The target was MJ1413, a UPF0145 family protein from Methanocaldococcus jannaschii. Its binding site was a mostly helical surface, rich in charged side chains, with contributions from nearby loops and a strand.

Target sequence: MGGMITTTTPYIEGKKIIKYLGFVHGVASVYVTVKYYEDVKDAYERALRESEDTALIRMVDNAKKLGANAIIGINSNYAMVGEKGDMIMVGIYGTAVVVEEDG

Starting nanobody sequence: QVQLVESGGGMVQPGGSLRLSCAASGFTFDNHGMSWVRRAPGKGPEWVSYISASGGDTNYADSVKGRFTISRDNAKNTLYLQMNSLKPEDTALYYCARSYRYHQEYDYWGQGTQVTVSS

The two are predicted to dock like this:
């Protein structure tokens, strides 16, 4: 399933941007659940990883629908929500573009 | 060693159903999001569906949305794909893939199970 380049940088070395397709994002939220005998820190890290992975999938899917082959300037925001701080909400965003080899 | 073994493929008529399974071993299954990816004859790999590590979130390619359902059983280390209303264009080798942080890059793949939909 290759083909989509994702980067936090505004450019991809060796490629030139031929079209700007616009802002894209992905959002996810996950409850932190502690498994039997699990270290609480591990539960929080697992939930964060799960939220990030899901948000990335959603952002890339949205970019593909616009016809992008790359997403540049990727950034993310995190929030702990709920009165007990037991849910992690993640938003990941970037700029969908079309790139080609730079001559 | 990480192993992913797909099963449940076969030949089916258009409109039929199949359920694919993927047995996972050699890693902590519920720490990883999982995907189904397919490769049709003469084409490159196509992402089909994703399920988050806990099973709480799912996503589907537009071409299968409403017809396919991804699920997982973390107690049995098994990933599933229920495929309904199958079409000839669903004919492909279906792979179970462990999602890496970049959704389109998978660090481990199974050997695949063949699904053939023909009149």
């Amino acid at each position: 399933m290759g083909g989509m380049i994702t980067t936090t940088t505004p450019y991809i070395e060796g490629k030139k941007i031929i079209k700007y397709l616009g802002f894209v994002h992905g959002v996810a939220s996950v409850y932190v659940t502690v498994k039997y005998y699990e270290d609480v820190k591990d539960a929080y890290e697992r939930a964060l990883r799960e939220s990030e992975d899901t948000a990335l999938i959603r952002m890339v899917d949205n970019a593909k629908k616009l016809g992008a082959n790359a997403i540049i300037g990727i950034n993310s925001n995190y929030a702990m929500v709920g009165e007990k701080g037991d849910m992690i909400m993640v938003g990941i965003y970037g700029t969908a573009v079309v790139v080609e080899e730079d001559g | 060693q990480v192993q992913l073994v797909e099963s449940g493929g076969g030949m089916v008529q258009p409109g039929g159903s199949l359920r694919l399974s993927c047995a996972a071993s050699g890693f902590t299954f519920d720490n990883h999001g999982m995907s189904w990816v397919r490769r049709a004859p003469g084409k490159g790999p196509e992402w089909v569906s994703y399920i988050s590590a806990s099973g709480g979130d799912t996503n589907y390619a537009d071409s299968v949305k409403g017809r396919f359902t991804i699920s997982r059983d973390n107690a049995k280390n098994t990933l599933y794909l229920q495929m309904n209303s199958l079409k000839p264009e669903d004919t492909a080798l279906y792979y179970c893939a462990r999602s890496y942080r970049y959704h389109q890059e998978y660090d481990y793949w199974g050997q695949g199970t063949q699904v053939t939909v023909s009149s």

The structures and binding effects were all computed, so they are presumably reasonable guesses rather than measurements. Residues are numbered sequentially along each chain, without an antibody numbering scheme.

At the start, the binder's CDR2 loop lay against target Glu50, Thr54, Ile57 and Arg58, while CDR1 and CDR3 formed salt bridges to target Lys35 and Glu52, respectively. Each mutant was made from, and compared with, the baseline, meaning the best design up to that point.

## Mutant 1: Asn31Gln

Binder Asn31, in CDR1, only grazed target Lys35, Arg46 and Arg49. Asn31Gln lengthened its side chain by one methylene. Predicted binding was greatly reduced. The complex could not be modelled reliably, which left the cause unclear.

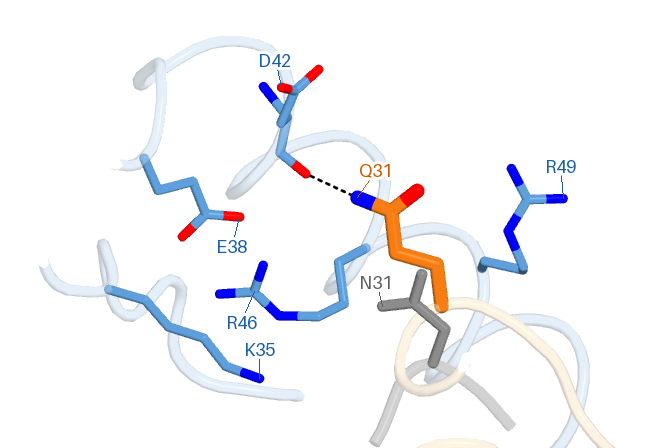
Asn31Gln, with the old side chain in gray, the new one in orange, and target Lys35, Glu38, Asp42, Arg46 and Arg49 in blue. The close-ups each come from a single predicted structure, whose polar contacts are dashed; some don't hold up in repeat predictions, and the text doesn't count them.

## Mutant 2: Asn31Tyr

Asn31Tyr replaced the same lightly engaged amide with a phenol ring. The modelled interaction got much weaker, and Asn31 stayed. No dependable pose emerged, but added bulk alone was apparently not enough.

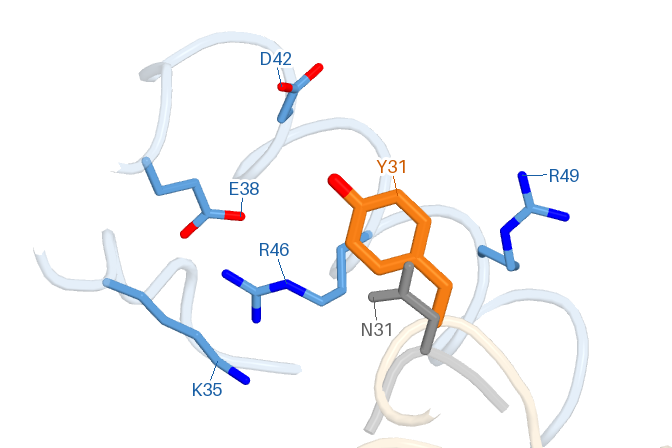
Asn31Tyr beside target Lys35, Glu38, Asp42, Arg46 and Arg49.

## Mutant 3: Asn31Trp

Asn31Trp put an indole where the asparagine had brushed the target's basic side chains. Predicted binding was improved, and this mutant became the baseline. Trp31 lay against target Asp42, Glu45, Arg46 and Arg49, with a backbone hydrogen bond to Arg49, although binder Asn59 lost its packing with target Ile57. Charged side chains have hydrocarbon stems, and the broad indole probably covered these in a way that glutamine and tyrosine could not.

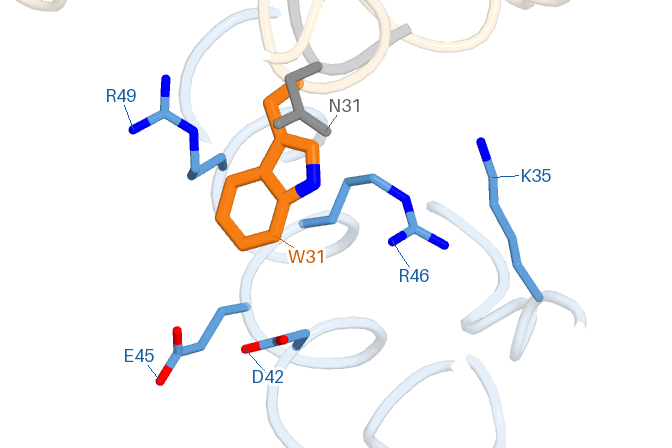
Asn31Trp with target Lys35, Asp42, Glu45, Arg46 and Arg49.

## Mutant 4: Ser54Thr

Ser54Thr added a methyl group to a CDR2 serine that hydrogen-bonded to target Glu50 through both backbone and side chain. The mutation was computed to be highly unfavorable. The binder's placement became uncertain. Since threonine retains a hydroxyl, its branching may have disturbed the fit around Glu50.

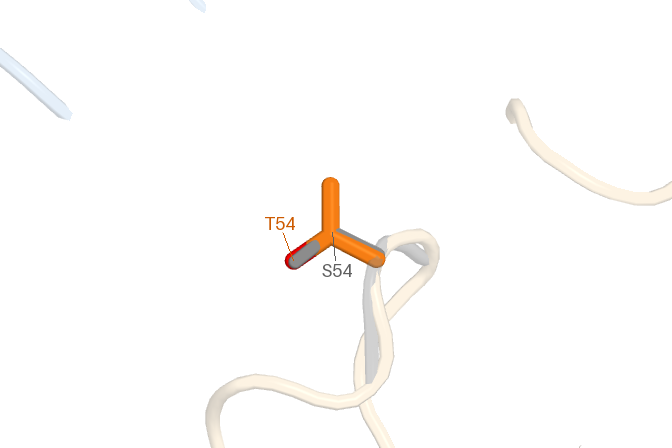
Ser54Thr, with the previous binder superimposed on the new pose.

## Mutant 5: Ala53Val

Binder Ala53, also in CDR2, made only glancing contact with target Glu50, and Ala53Val enlarged it. This mutant was expected to be a far weaker binder. It had no trustworthy pose, though the loop may have lacked room for a branched side chain.

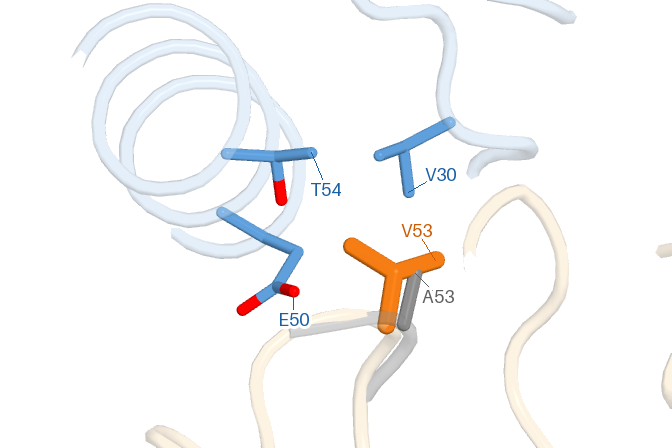
Ala53Val near target Val30, Glu50 and Thr54, with the previous binder overlaid on the new pose.

## Mutant 6: Gln104Lys

Gln104Lys placed a positive charge in CDR3, where the glutamine had hydrogen-bonded to the backbone of target Met4. It was predicted to diminish binding sharply. New contacts could not be assigned with confidence. An amide can both donate and accept hydrogen bonds, and lysine, a longer side chain that only donates, was perhaps a poor substitute.

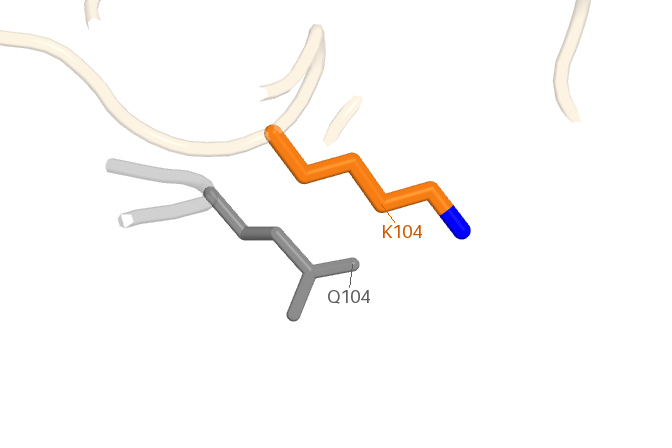
Gln104Lys, with the earlier binder aligned to the new pose.

## Mutant 7: Gly33Ser

Gly33Ser introduced a small polar side chain at a CDR1 position with no consistent target contact. The modelled interaction got stronger, so Ser33 joined Trp31 in the baseline. The serine only just reached target Asp53, a contact too faint to explain the gain fully. Replacing a flexible glycine may also have steadied the loop.

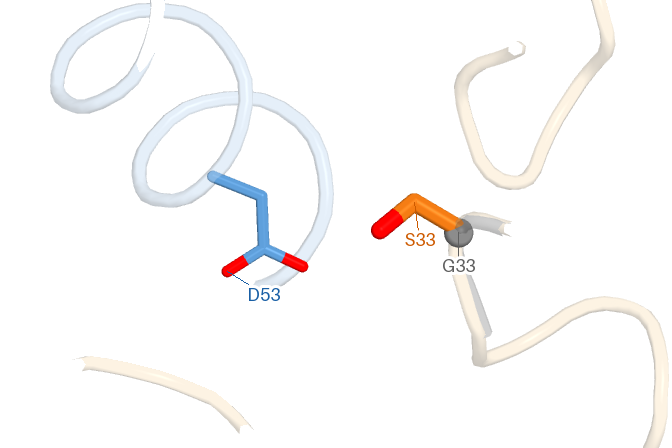
Gly33Ser next to target Asp53.

## Mutant 8: Tyr50Phe

In this baseline, Tyr50 of CDR2 rested against target Met1 and Ile57. Tyr50Phe removed only its hydroxyl. Predicted binding fell steeply, and no reliable complex was obtained. The baseline's packing contacts did not explain this, but Tyr50 had hydrogen-bonded to target Thr54 in the starting design, suggesting a polar role for the hydroxyl.

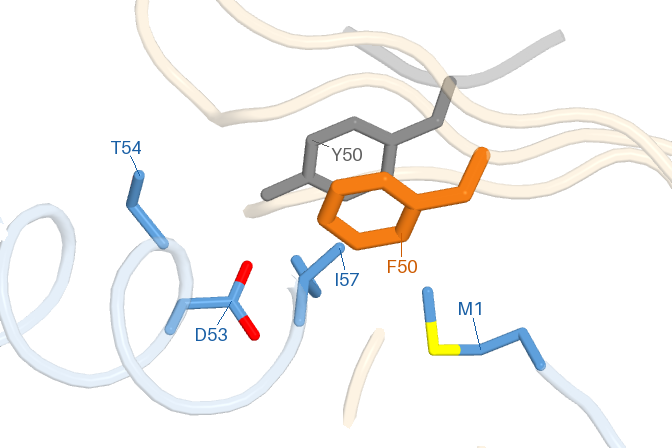
Tyr50Phe among target Met1, Asp53, Thr54 and Ile57.

## Mutant 9: Ala53Thr

Ala53Thr put a branched, polar residue in place of the binder alanine that skimmed target Glu50. The change was computed to be strongly unfavorable. The pose was uncertain, but threonine and valine are similar in shape, so size or branching seemed a likelier cause than polarity.

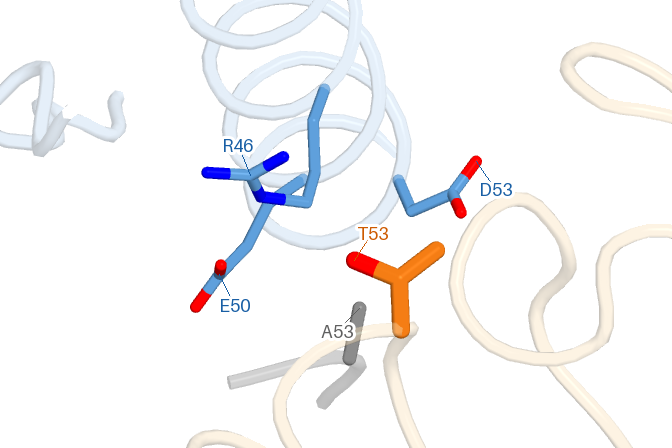
Ala53Thr with target Arg46, Glu50 and Asp53.

## Mutant 10: Ser35Met

Binder Ser35, at the end of CDR1, had no lasting contact with the target. Ser35Met made it longer and hydrophobic. The modelled interaction became far weaker, with no well-defined pose to explain why. This position usually sits close to the nanobody's own core and loops, which methionine might have crowded.

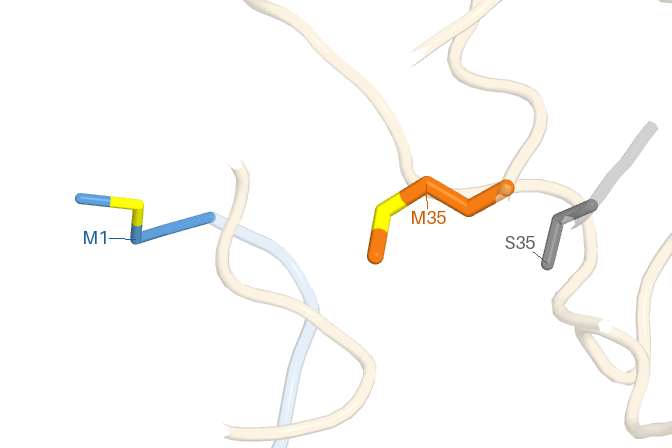
Ser35Met and target Met1.

## Mutant 11: Asp57Glu

Asp57Glu extended a CDR2 side chain that lay against target Thr54 and formed a salt bridge with target Arg58. Predicted binding was severely reduced. Although the new geometry was unreliable, the charge was unchanged, which suggested that the carboxylate's exact reach mattered.

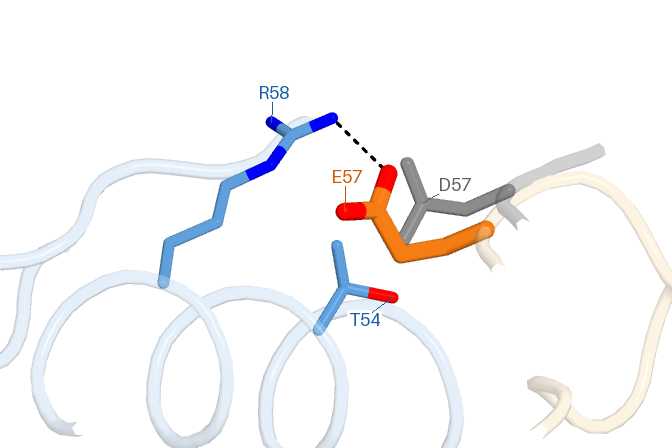
Asp57Glu beside target Thr54 and Arg58.

## Mutant 12: Asn59Leu

Asn59, in the binder's CDR2, was by then hydrogen-bonded to target Asp61. Asn59Leu exchanged it for a nonpolar residue of similar size. The mutation was predicted to boost binding greatly and was carried forward. Leu59 nestled against target Ile57, Arg58 and Asp61. Elsewhere, binder Ser33 gained a hydrogen bond to target Asp53, binder Tyr50 gained one to the backbone of target Thr54, and framework Trp47 met target Ile57. Burying the nonpolar surface around Ile57 probably outweighed the lost hydrogen bond and helped seat the neighboring residues.

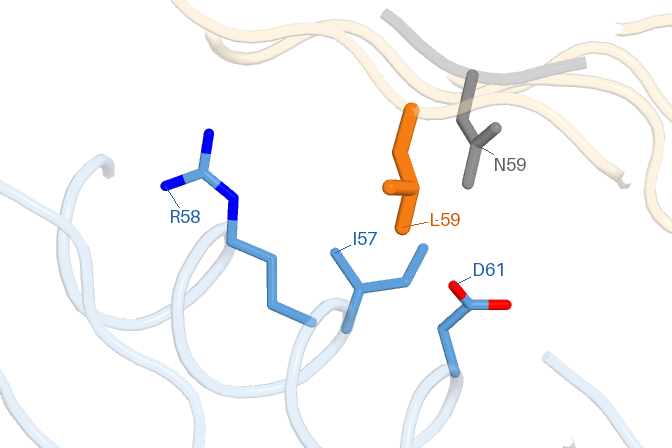
Asn59Leu with target Ile57, Arg58 and Asp61.

## Mutant 13: Ser52Asn

Ser52Asn gave a larger amide to a CDR2 position whose serine both touched and hydrogen-bonded to target Glu50. A much weaker binder was expected. Its contacts were too uncertain to interpret, but asparagine may have been too long to preserve the close approach to Glu50.

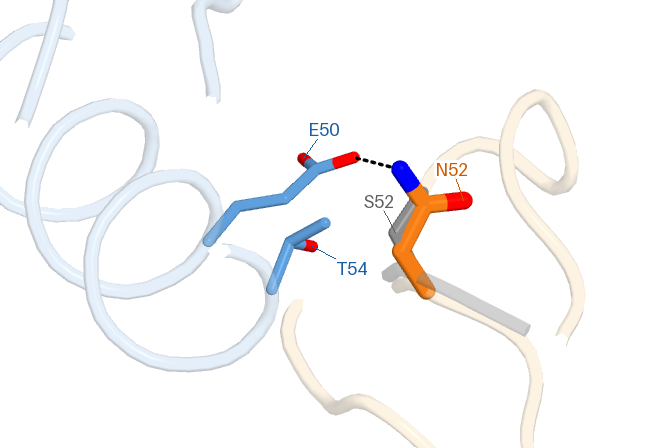
Ser52Asn near target Glu50 and Thr54.

## Mutant 14: Asp57Ser

Binder Asp57 still contacted target Thr54 and paired with Arg58, but it also sat near the like charge of target Glu50. Asp57Ser removed its carboxylate. The modelled interaction weakened drastically, and no convincing pose remained. Losing the salt bridge plausibly cost more than was gained by easing the repulsion. Together with Asp57Glu, this suggested a need for both charge and length.

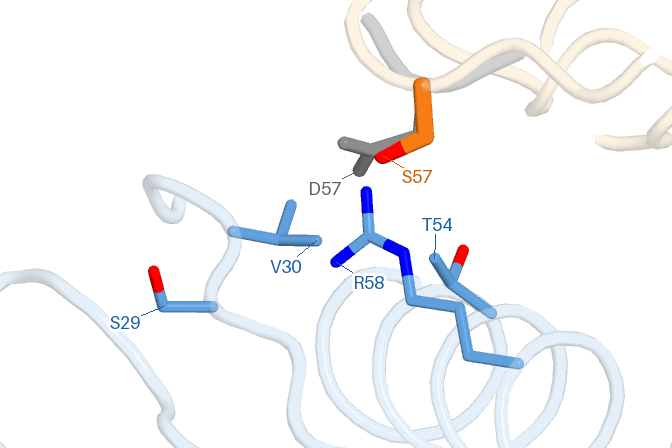
Asp57Ser with target Ser29, Val30, Thr54 and Arg58.

## Mutant 15: Ala53Val on the Leu59 baseline

Ala53Val was made again, this time with Ser33 and Leu59 present and the alanine packed against target Glu50. Once more it was predicted to diminish binding greatly, and the baseline stood. The binder could not be placed reliably, so the gains elsewhere had apparently not made room for valine.

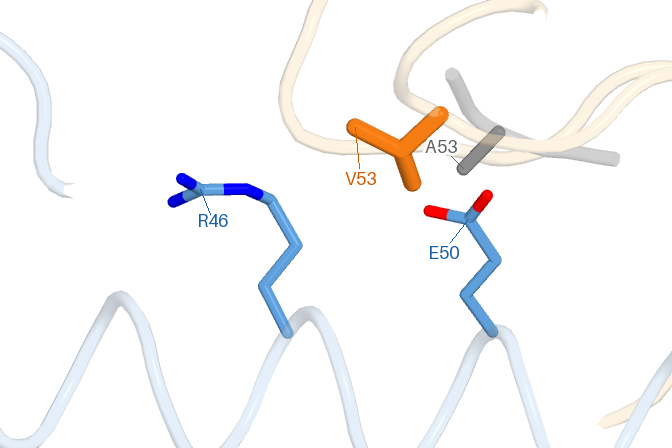
Ala53Val beside target Arg46 and Glu50.

## The resulting design and the target's preferences

The best design combined Asn31Trp, Gly33Ser and Asn59Leu. Its predicted binding was much improved over the start, and its interface was modelled with confidence.

Final nanobody sequence: QVQLVESGGGMVQPGGSLRLSCAASGFTFDWHSMSWVRRAPGKGPEWVSYISASGGDTLYADSVKGRFTISRDNAKNTLYLQMNSLKPEDTALYYCARSYRYHQEYDYWGQGTQVTVSS

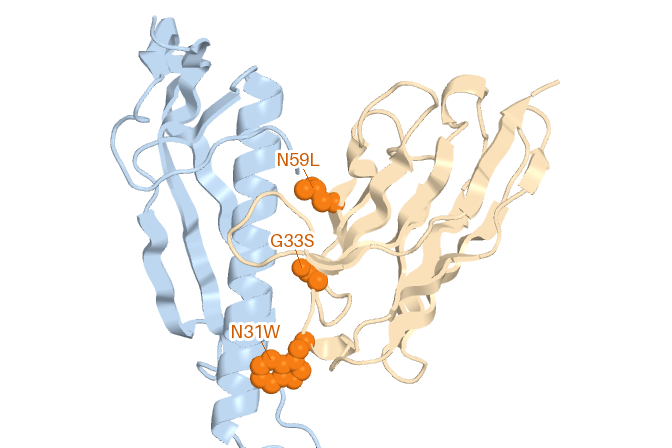
The whole final complex, with the target in pale blue, the binder in pale orange, and the side chains changed from the start as orange spheres.

Despite the site's many charges, the predictions favored hydrophobic packing at two binder positions: tryptophan at 31, across the target's helical surface from Asp42 to Arg49, and leucine at 59, beside target Ile57. Between these, they favored small binder residues, with Ser52, Ala53 and Ser54 around target Glu50 and Ser33 at target Asp53.

The predictions also favored keeping the binder's Tyr50 hydroxyl near target Thr54, its short, acidic Asp57 opposite target Arg58, and glutamine over lysine at 104. Salt bridges from binder Asp30, Asp62 and Arg101 added to the modelled interface, although these positions were never varied.

The changes computed to be unfavorable, and so the ones to avoid, included larger or branched residues at binder positions 52 to 54, methionine at 35, and glutamine or tyrosine at 31. Within CDR2, even one added carbon or one missing hydroxyl could sharply reduce predicted binding.